# Changing a nanobody against a YueH-like protein, step by step

The target is a YueH-like protein from Bacillales.

Target sequence: MEDSIIIEKQEKHSELEITPRIEKYIVEHFGDTRYIYVSYDIAVGKPMIVVTFEKDHKDITQSDFDTFITYIKETIELEHATVIVDYWLRDLTFNKKF

Starting nanobody, numbered sequentially along the chain: QVQLVESGGGLVQAGGSLTLSCVASGRTSSIYLNGWFRQAPGKEREFVAAIRVSDGKTNYADSVKGRFTISRDDAKNTVYLQMNSLKPEETAVYYCAAAVIYTSGDDLELRKYWGQGTQVTVSS

Structure prediction before any mutation:
Amino acid sequence: MEDSIIIEKQEKHSELEITPRIEKYIVEHFGDTRYIYVSYDIAVGKPMIVVTFEKDHKDITQSDFDTFITYIKETIELEHATVIVDYWLRDLTFNKKF
Amino acid sequence: QVQLVESGGGLVQAGGSLTLSCVASGRTSSIYLNGWFRQAPGKEREFVAAIRVSDGKTNYADSVKGRFTISRDDAKNTVYLQMNSLKPEETAVYYCAAAVIYTSGDDLELRKYWGQGTQVTVSS
């Protein structure tokens, strides 16, 4: 119980710092488009980043996704994460675990 | 598995208000994001609002911002859409949605679930 509470408090603080940086990256590199949600959270003890676009958002490429992964690793400096970019009303999804 | 059931749709005059509800059942603890979408006759389904389960952070389509409010009652596994100042062009079937994260071994899976929809008709 206490460990869960402590972890949750730390991740809430980390989320406040990380999410705005991800949102800025999305706008700057994937286009000034609408997105449904950007999330930073902890799943199964590991950081998880989810970016969800509307179906009409411009399709990103595998290269776009790989560059985003490099940004997360090297600029945000997350050593471990699951990163998902999806389009909620389509079967287009990018997924990387490191 | 997650099942979603919407309710609260109906006929309302322009300028009126309506509250939609969506009750989730099944493995609801795996839901990380709830959303509302809508589909007008002859149109494609479009995003309306979303709420993150962990902390209640919300996002809205520009067309409804300031007039619609998404909220969630965690104890009831229910998400709501309060719709105020309704316009005739908001006549549509409204769908509840959930994004769910599952673990399968070392892998994480993202799955999306939809309700059957509830009709909202806004008369002029």

All structures and effects on binding are computed, not measured.

## Step 1

The binder changes from A to V at position 98 in CDR3, where alanine only grazes target W88. The change is predicted to enhance affinity and is carried forward as the template.

Valine also just grazes W88. Elsewhere, binder N59 gains a hydrogen bond to target E54, and binder R52 loses one to target Y37. These contacts do not clearly explain the gain.

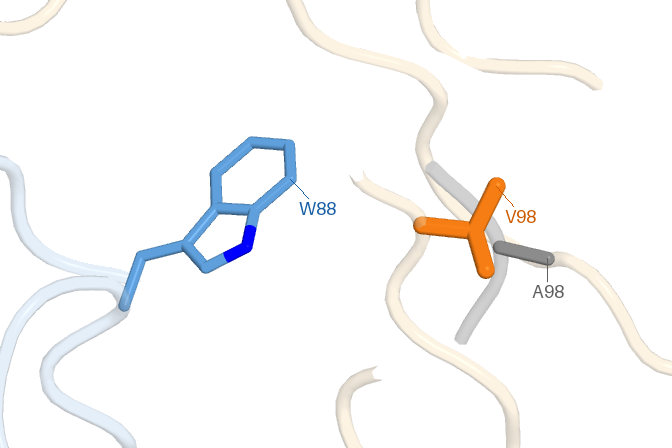
A to V at position 98 beside target W88, with the old side chain gray, the new one orange and the target blue. Dashes in these pictures mark polar contacts in a single prediction; the text goes by what most predictions agree on, which may be fewer bonds.

## Step 2

Next comes A to S at position 50 in CDR2, where alanine lightly contacts target Y35 and W88. This strengthens predicted binding, and the variant becomes the template.

Serine rests against target Y37 and hydrogen-bonds to it through both backbone and side chain. Binder R52 and K57 gain hydrogen bonds to target S39 and Y37, respectively, so CDR2 probably sits better along this strand.

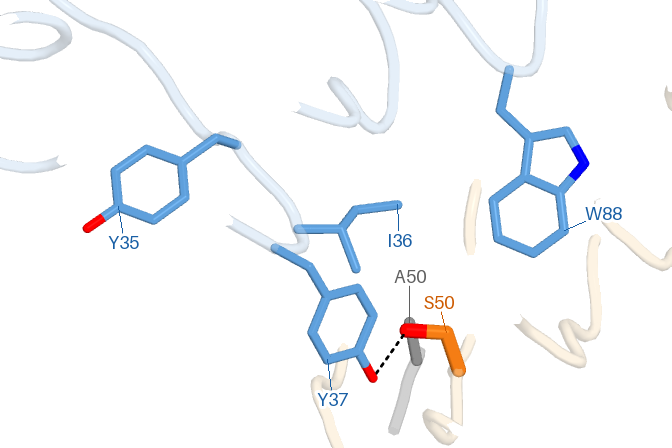
A to S at position 50, with target Y35, I36, Y37 and W88.

## Step 3

Four changes come together: L to I at position 33, S to A at 50, N to R at 59 and T to L at 103. Binder L33 contacts target Y37, T52 and W88, binder S50 and N59 meet Y37, and binder T103 touches target V44. Under these changes, predicted affinity moves upward, and all four enter the template.

I33 keeps Y37 and W88, while A50 keeps the backbone bond to Y37, so the serine hydroxyl appears dispensable here. R59 hydrogen-bonds to the backbone of target I36. L103 adds a nonpolar contact with target I5 and a backbone bond to target D3. Both CDR2 and CDR3 may be better anchored, but no single change can take the credit.

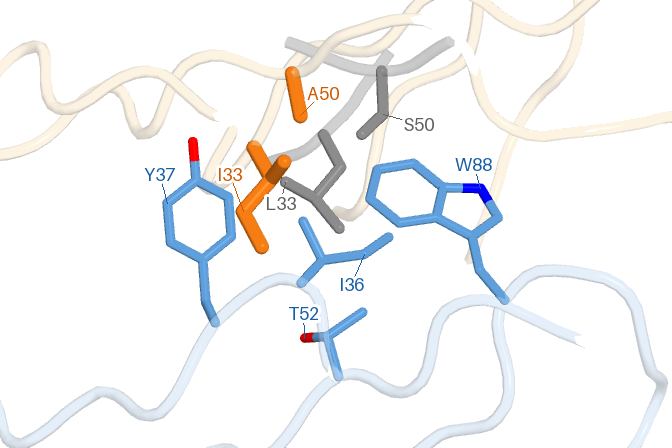
L to I at position 33 and S to A at 50, with target I36, Y37, T52 and W88.

## Step 4

The change is A to W at position 99 in CDR3, where alanine lies against target W88. It leaves the nanobody a much weaker binder in the prediction, so the template stays.

Tryptophan reaches target T52 as well as W88, but binder A50 and I51 lose their backbone bonds to target Y37. The large ring probably pries CDR2 off the strand.

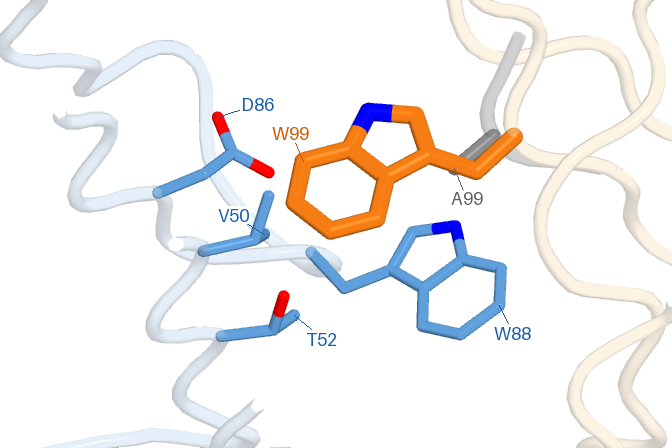
A to W at position 99, with target V50, T52, D86 and W88.

## Step 5

This step combines Y to G at position 32, A to E at 50, S to Y at 104 and D to Y at 107. Binder Y32 contacts target I7, M48 and V50 and hydrogen-bonds to target S39 and D41. A50 bonds to target Y37, S104 brushes target M1, and D107 forms a salt bridge with target K97. The variant's predicted affinity decreases sharply, and it is dropped.

No reliable binding arrangement emerges. Removing the tyrosine ring, crowding a charge against the strand or breaking the salt bridge could each contribute.

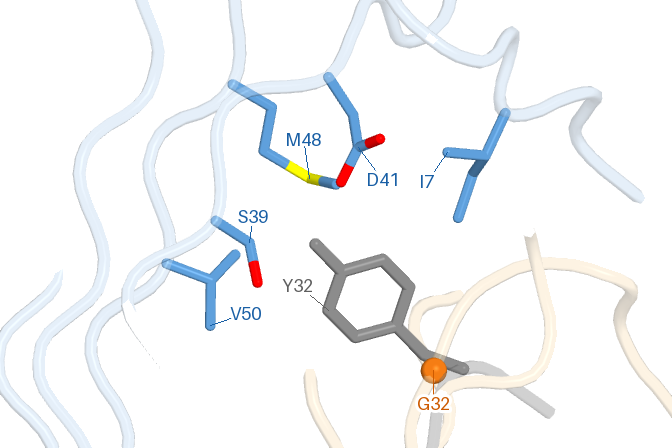
Y to G at position 32, with the variant laid onto the template's pose beside target I7, S39, D41, M48 and V50.

## Step 6

The binder changes from D to W at position 106, whose backbone hydrogen-bonds to target K97. Relative to the template, this is expected to be highly detrimental to binding and is not kept.

Tryptophan finds no lasting partner, and binder A50 and I51 lose their bonds to target Y37. Its bulk may disturb CDR3 enough to unsettle the wider interface.

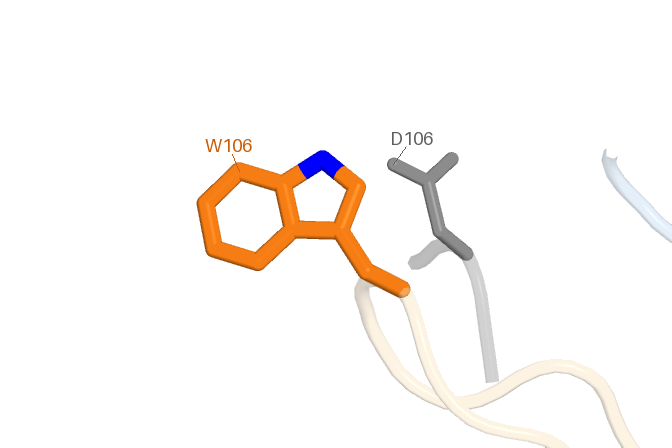
D to W at position 106, with the old binder laid onto the new pose and no target residue near enough to draw.

## Step 7

Here the change is I to K at position 33 in CDR1, where isoleucine sits against target Y37 and W88. The prediction classes it as strongly affinity-reducing, so isoleucine stays.

Lysine keeps W88 and hydrogen-bonds to target T52 but gives up Y37, and binder A50 and K57 lose their backbone bonds there. A charged tip probably suits this aromatic patch less well than a compact hydrophobic group.

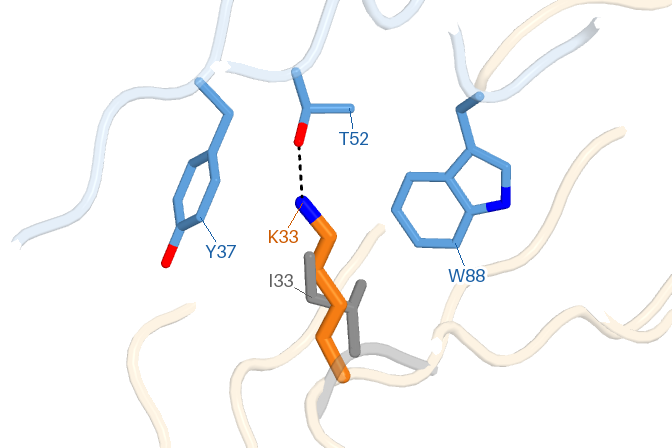
I to K at position 33, with target Y37, T52 and W88.

## Step 8

Next is L to E at position 103, where leucine contacts target I5 and V44 and pairs its backbone with that of target D3. The change greatly weakens modelled binding and is set aside.

Glutamate forms a salt bridge with target K97 instead. The binder shifts, and its Y32 loses contact with target I7 and a hydrogen bond to target D41. The charge pair apparently cannot replace the nonpolar anchoring.

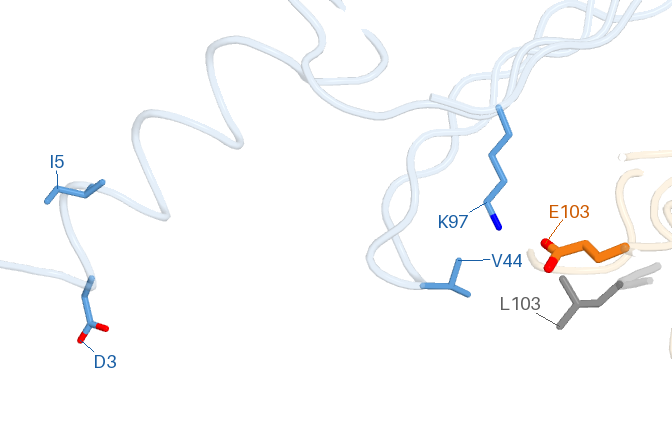
L to E at position 103, with target D3, I5, V44 and K97.

## Step 9

The changes are I to F at position 33, R to T at 52, D to S at 106 and L to F at 108. Binder I33 contacts target Y37 and W88, while R52 forms a salt bridge with target E15 and hydrogen bonds with target Y37 and S39. D106 bonds to target K97, and L108 nestles among target I5, A43, M48 and T82. Under this combination, computed affinity moves steeply downward, and the template stands.

F33 loses Y37, T52 in the binder retains only contact with Y37, and S106 makes just faint contacts. F108 trades I5 for target V44. Losing arginine's polar network is a plausible cause, though the effects cannot be separated.

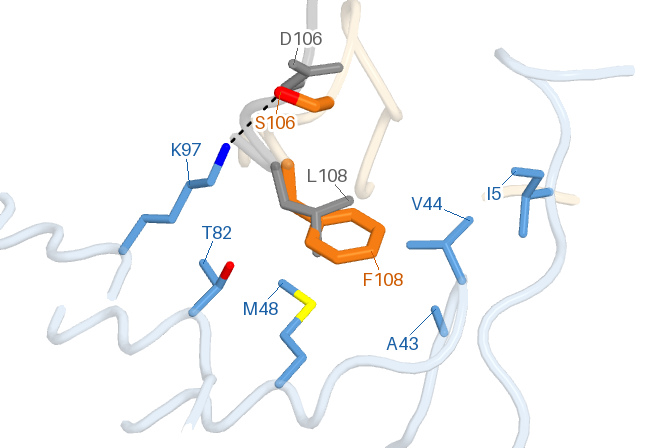
L to F at position 108 and D to S at 106, with target I5, A43, V44, M48, T82 and K97.

## Step 10

The binder changes from D to I at position 107, where aspartate pairs with target K97. This leaves it a far weaker predicted binder, so aspartate remains.

Isoleucine only skims target N95 and K97, and binder A50 and I51 lose their bonds to target Y37. The salt bridge, which a hydrocarbon cannot form, probably helps hold the binder in place.

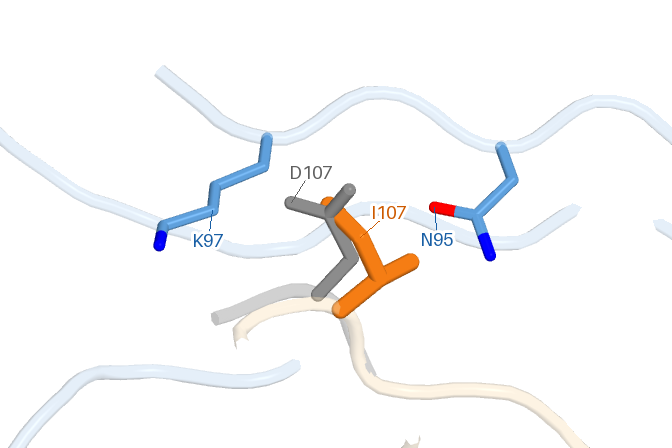
D to I at position 107, with target N95 and K97.

## Step 11

This step changes L to T at position 108, where leucine contacts target I5, A43, M48 and T82 and makes a backbone bond to target N95. The variant's modelled affinity decreases greatly, and the template is retained.

Threonine keeps T82 and the backbone bond and touches target I84, but loses I5, A43 and M48. It seems too short and polar for this largely hydrophobic patch.

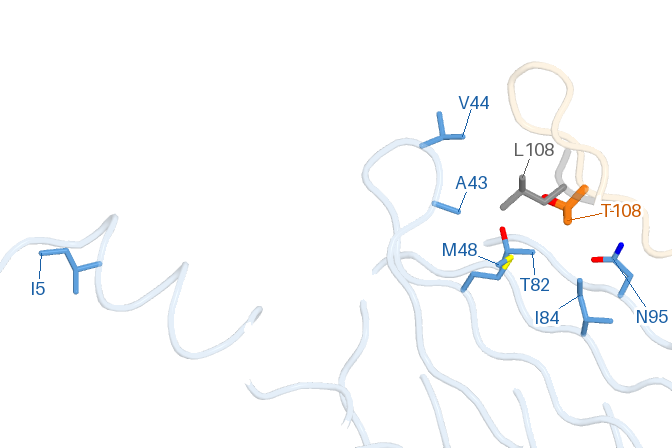
L to T at position 108, with target I5, A43, V44, M48, T82, I84 and N95.

## Step 12

The change is I to V at position 51 in CDR2, whose backbone hydrogen-bonds to target Y37. It is expected to be roughly neutral for binding, and the template keeps isoleucine.

Valine makes the same bond, which probably does not depend on the missing methyl group. Binder Y102 and R111 lose contact with target E2, and binder L103 loses its bond to target D3, apparently at little cost.

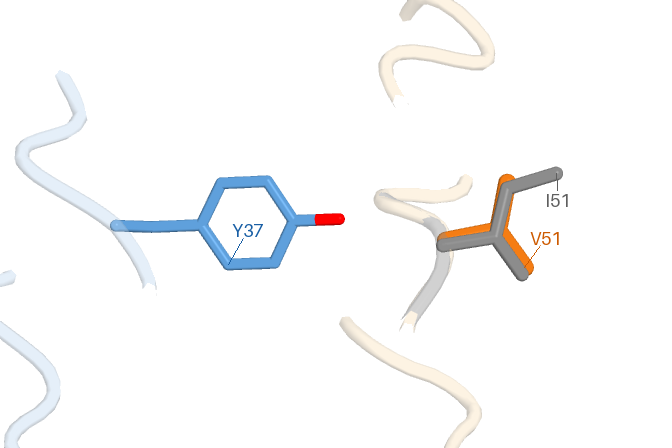
I to V at position 51, with target Y37.

## Step 13

This variant carries S to G at position 29, G to D at 35, A to N at 99 and K to R at 112. Binder S29 grazes target S4, G35 grazes target W88, and A99 rests on that ring. Binder K112 contacts W88 and forms a salt bridge with target D86. The set is predicted to be strongly affinity-reducing and is discarded.

The complex cannot be modelled with confidence. Larger, polar groups at 35 and 99 may fit poorly around W88, but no change is isolated.

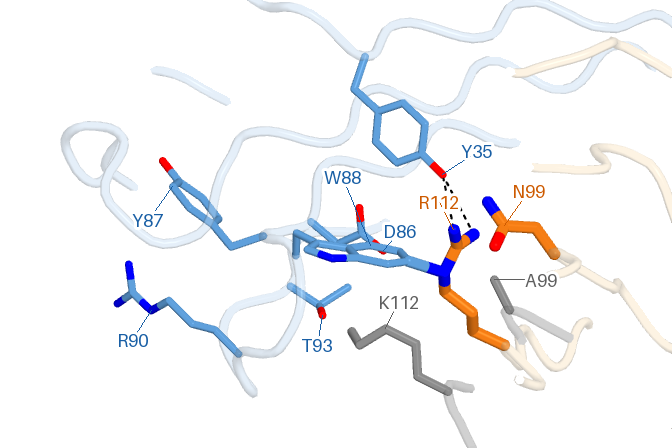
K to R at position 112 and A to N at 99, with target Y35, D86, Y87, W88, R90 and T93.

## Step 14

The changes are S to T at position 54, T to D at 58, S to A at 104 and L to G at 110. Binder S54 lightly touches target K9 and D41, as T58 does target Y37 and S104 does target M1. L110 lies against target I84 and D86. Together they severely weaken predicted binding, and none is kept.

T54 contacts target K9 and K12, the other new residues make no stable contact, and the binder shifts. Its Y32 loses hydrogen bonds to target S39 and D41. Removing the leucine side chain is a likely but unproven cause.

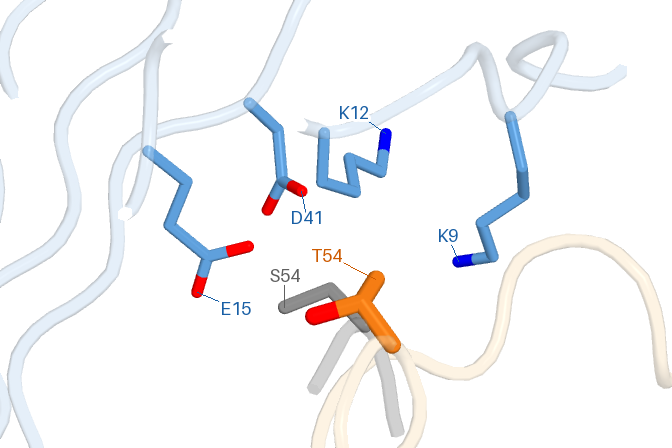
S to T at position 54, with the old binder laid onto the new pose beside target K9, K12, E15 and D41.

## Step 15

The binder changes from D to G at position 106, the site of a backbone bond to target K97. Under this change, predicted affinity hardly moves, and the template stays.

Glycine preserves that bond. Since tryptophan loses it, this position seems to depend more on backbone placement than on aspartate's charge.

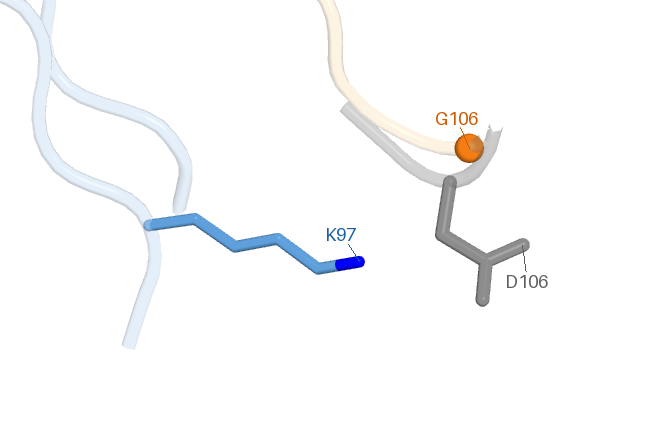
D to G at position 106, with target K97.

## Step 16

Next comes G to R at position 35 in CDR1, where glycine makes only glancing contact with target W88. The result is modelled as a much weaker binder and is dropped.

Arginine lies against W88 and forms a salt bridge with target E54. However, binder I33 loses W88, binder F47 loses target I36, and binder A50 loses its bond to target Y37. The long side chain probably crowds out established contacts.

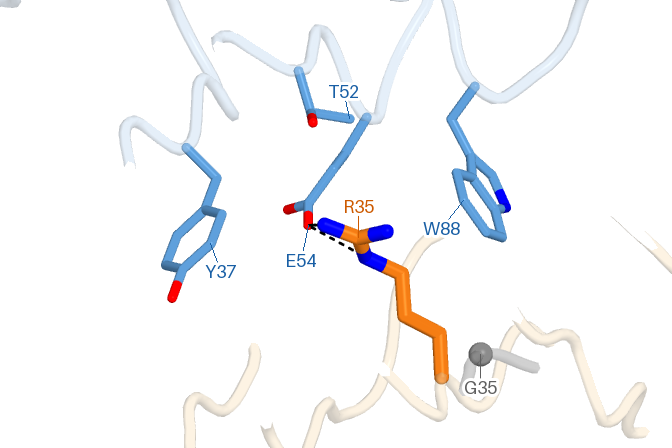
G to R at position 35, with target Y37, T52, E54 and W88.

## Step 17

The change is D to P at position 107, where aspartate forms the salt bridge with target K97. The variant's computed affinity falls steeply, leaving the template unchanged.

Proline just brushes target N95, and the binder shifts, although its G105 gains a backbone bond to K97. As with isoleucine, the missing charge is a likely cause, and proline may also distort the loop.

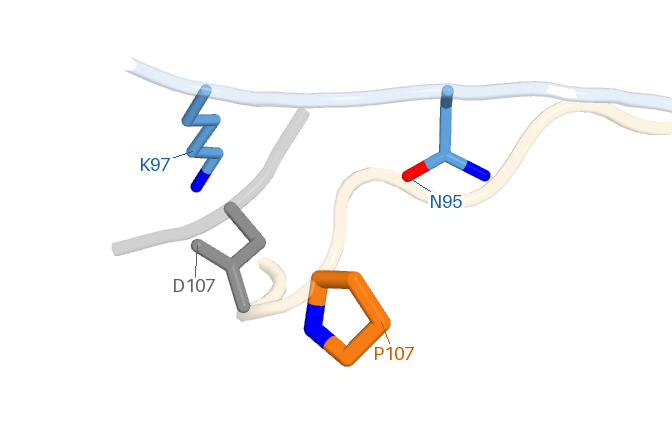
D to P at position 107, with target N95 and K97.

## Step 18

The binder changes from G to W at position 105 in CDR3, where glycine scarcely reaches target M1. Relative to the template, this is predicted to be very detrimental to binding and is not adopted.

Tryptophan makes no persistent contact. Binder I101 loses target I7, and binder I51 and L103 lose backbone bonds to target Y37 and D3. The loop may need glycine's small size or flexibility.

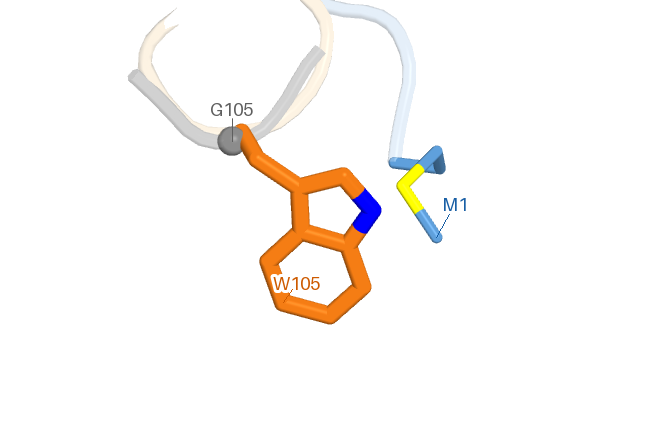
G to W at position 105, with target M1.

## What this target wants from a binder

The best design is the template from step 3, predicted to bind far better than the start. It carries L to I at position 33, N to R at 59, A to V at 98 and T to L at 103.

Final sequence: QVQLVESGGGLVQAGGSLTLSCVASGRTSSIYINGWFRQAPGKEREFVAAIRVSDGKTRYADSVKGRFTISRDDAKNTVYLQMNSLKPEETAVYYCAVAVIYLSGDDLELRKYWGQGTQVTVSS

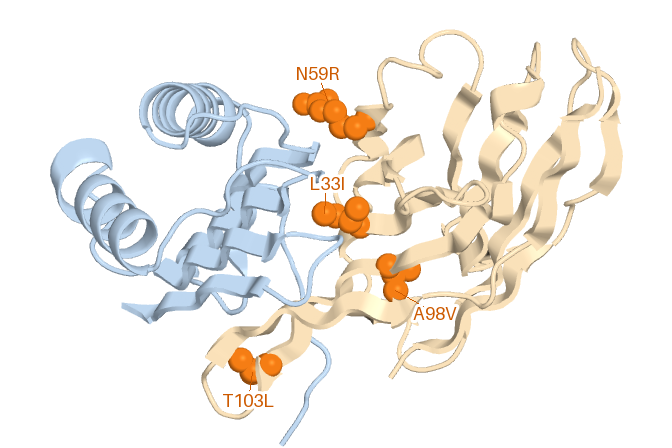
The final complex, with the target pale blue, the binder pale orange and side chains that differ from the start as orange spheres.

The predictions favor CDR2 lying along the target strand around Y37, held by backbone bonds from binder positions 50, 51, 52 and 57. Many of the poorer variants lose some of these bonds. Arginines at 52 and 59 add polar links to target E15, S39 and the I36 backbone, though neither is tested alone.

Around target W88, they favor a compact hydrophobic residue at binder position 33 and small residues at 35 and 99, alongside binder F37, K112 and W114. Leucines at 103 and 108 suit the nonpolar surface around target I5, V44 and M48, with binder Y32, I101 and L110 extending the contact. Position 107 favors an acidic partner for target K97.

The predictions argue against bulk at binder positions 35, 99, 105 and 106, charge at 33 or 103, and a short polar residue at 108. A new salt bridge or hydrogen bond is not expected to help when it displaces this close fit.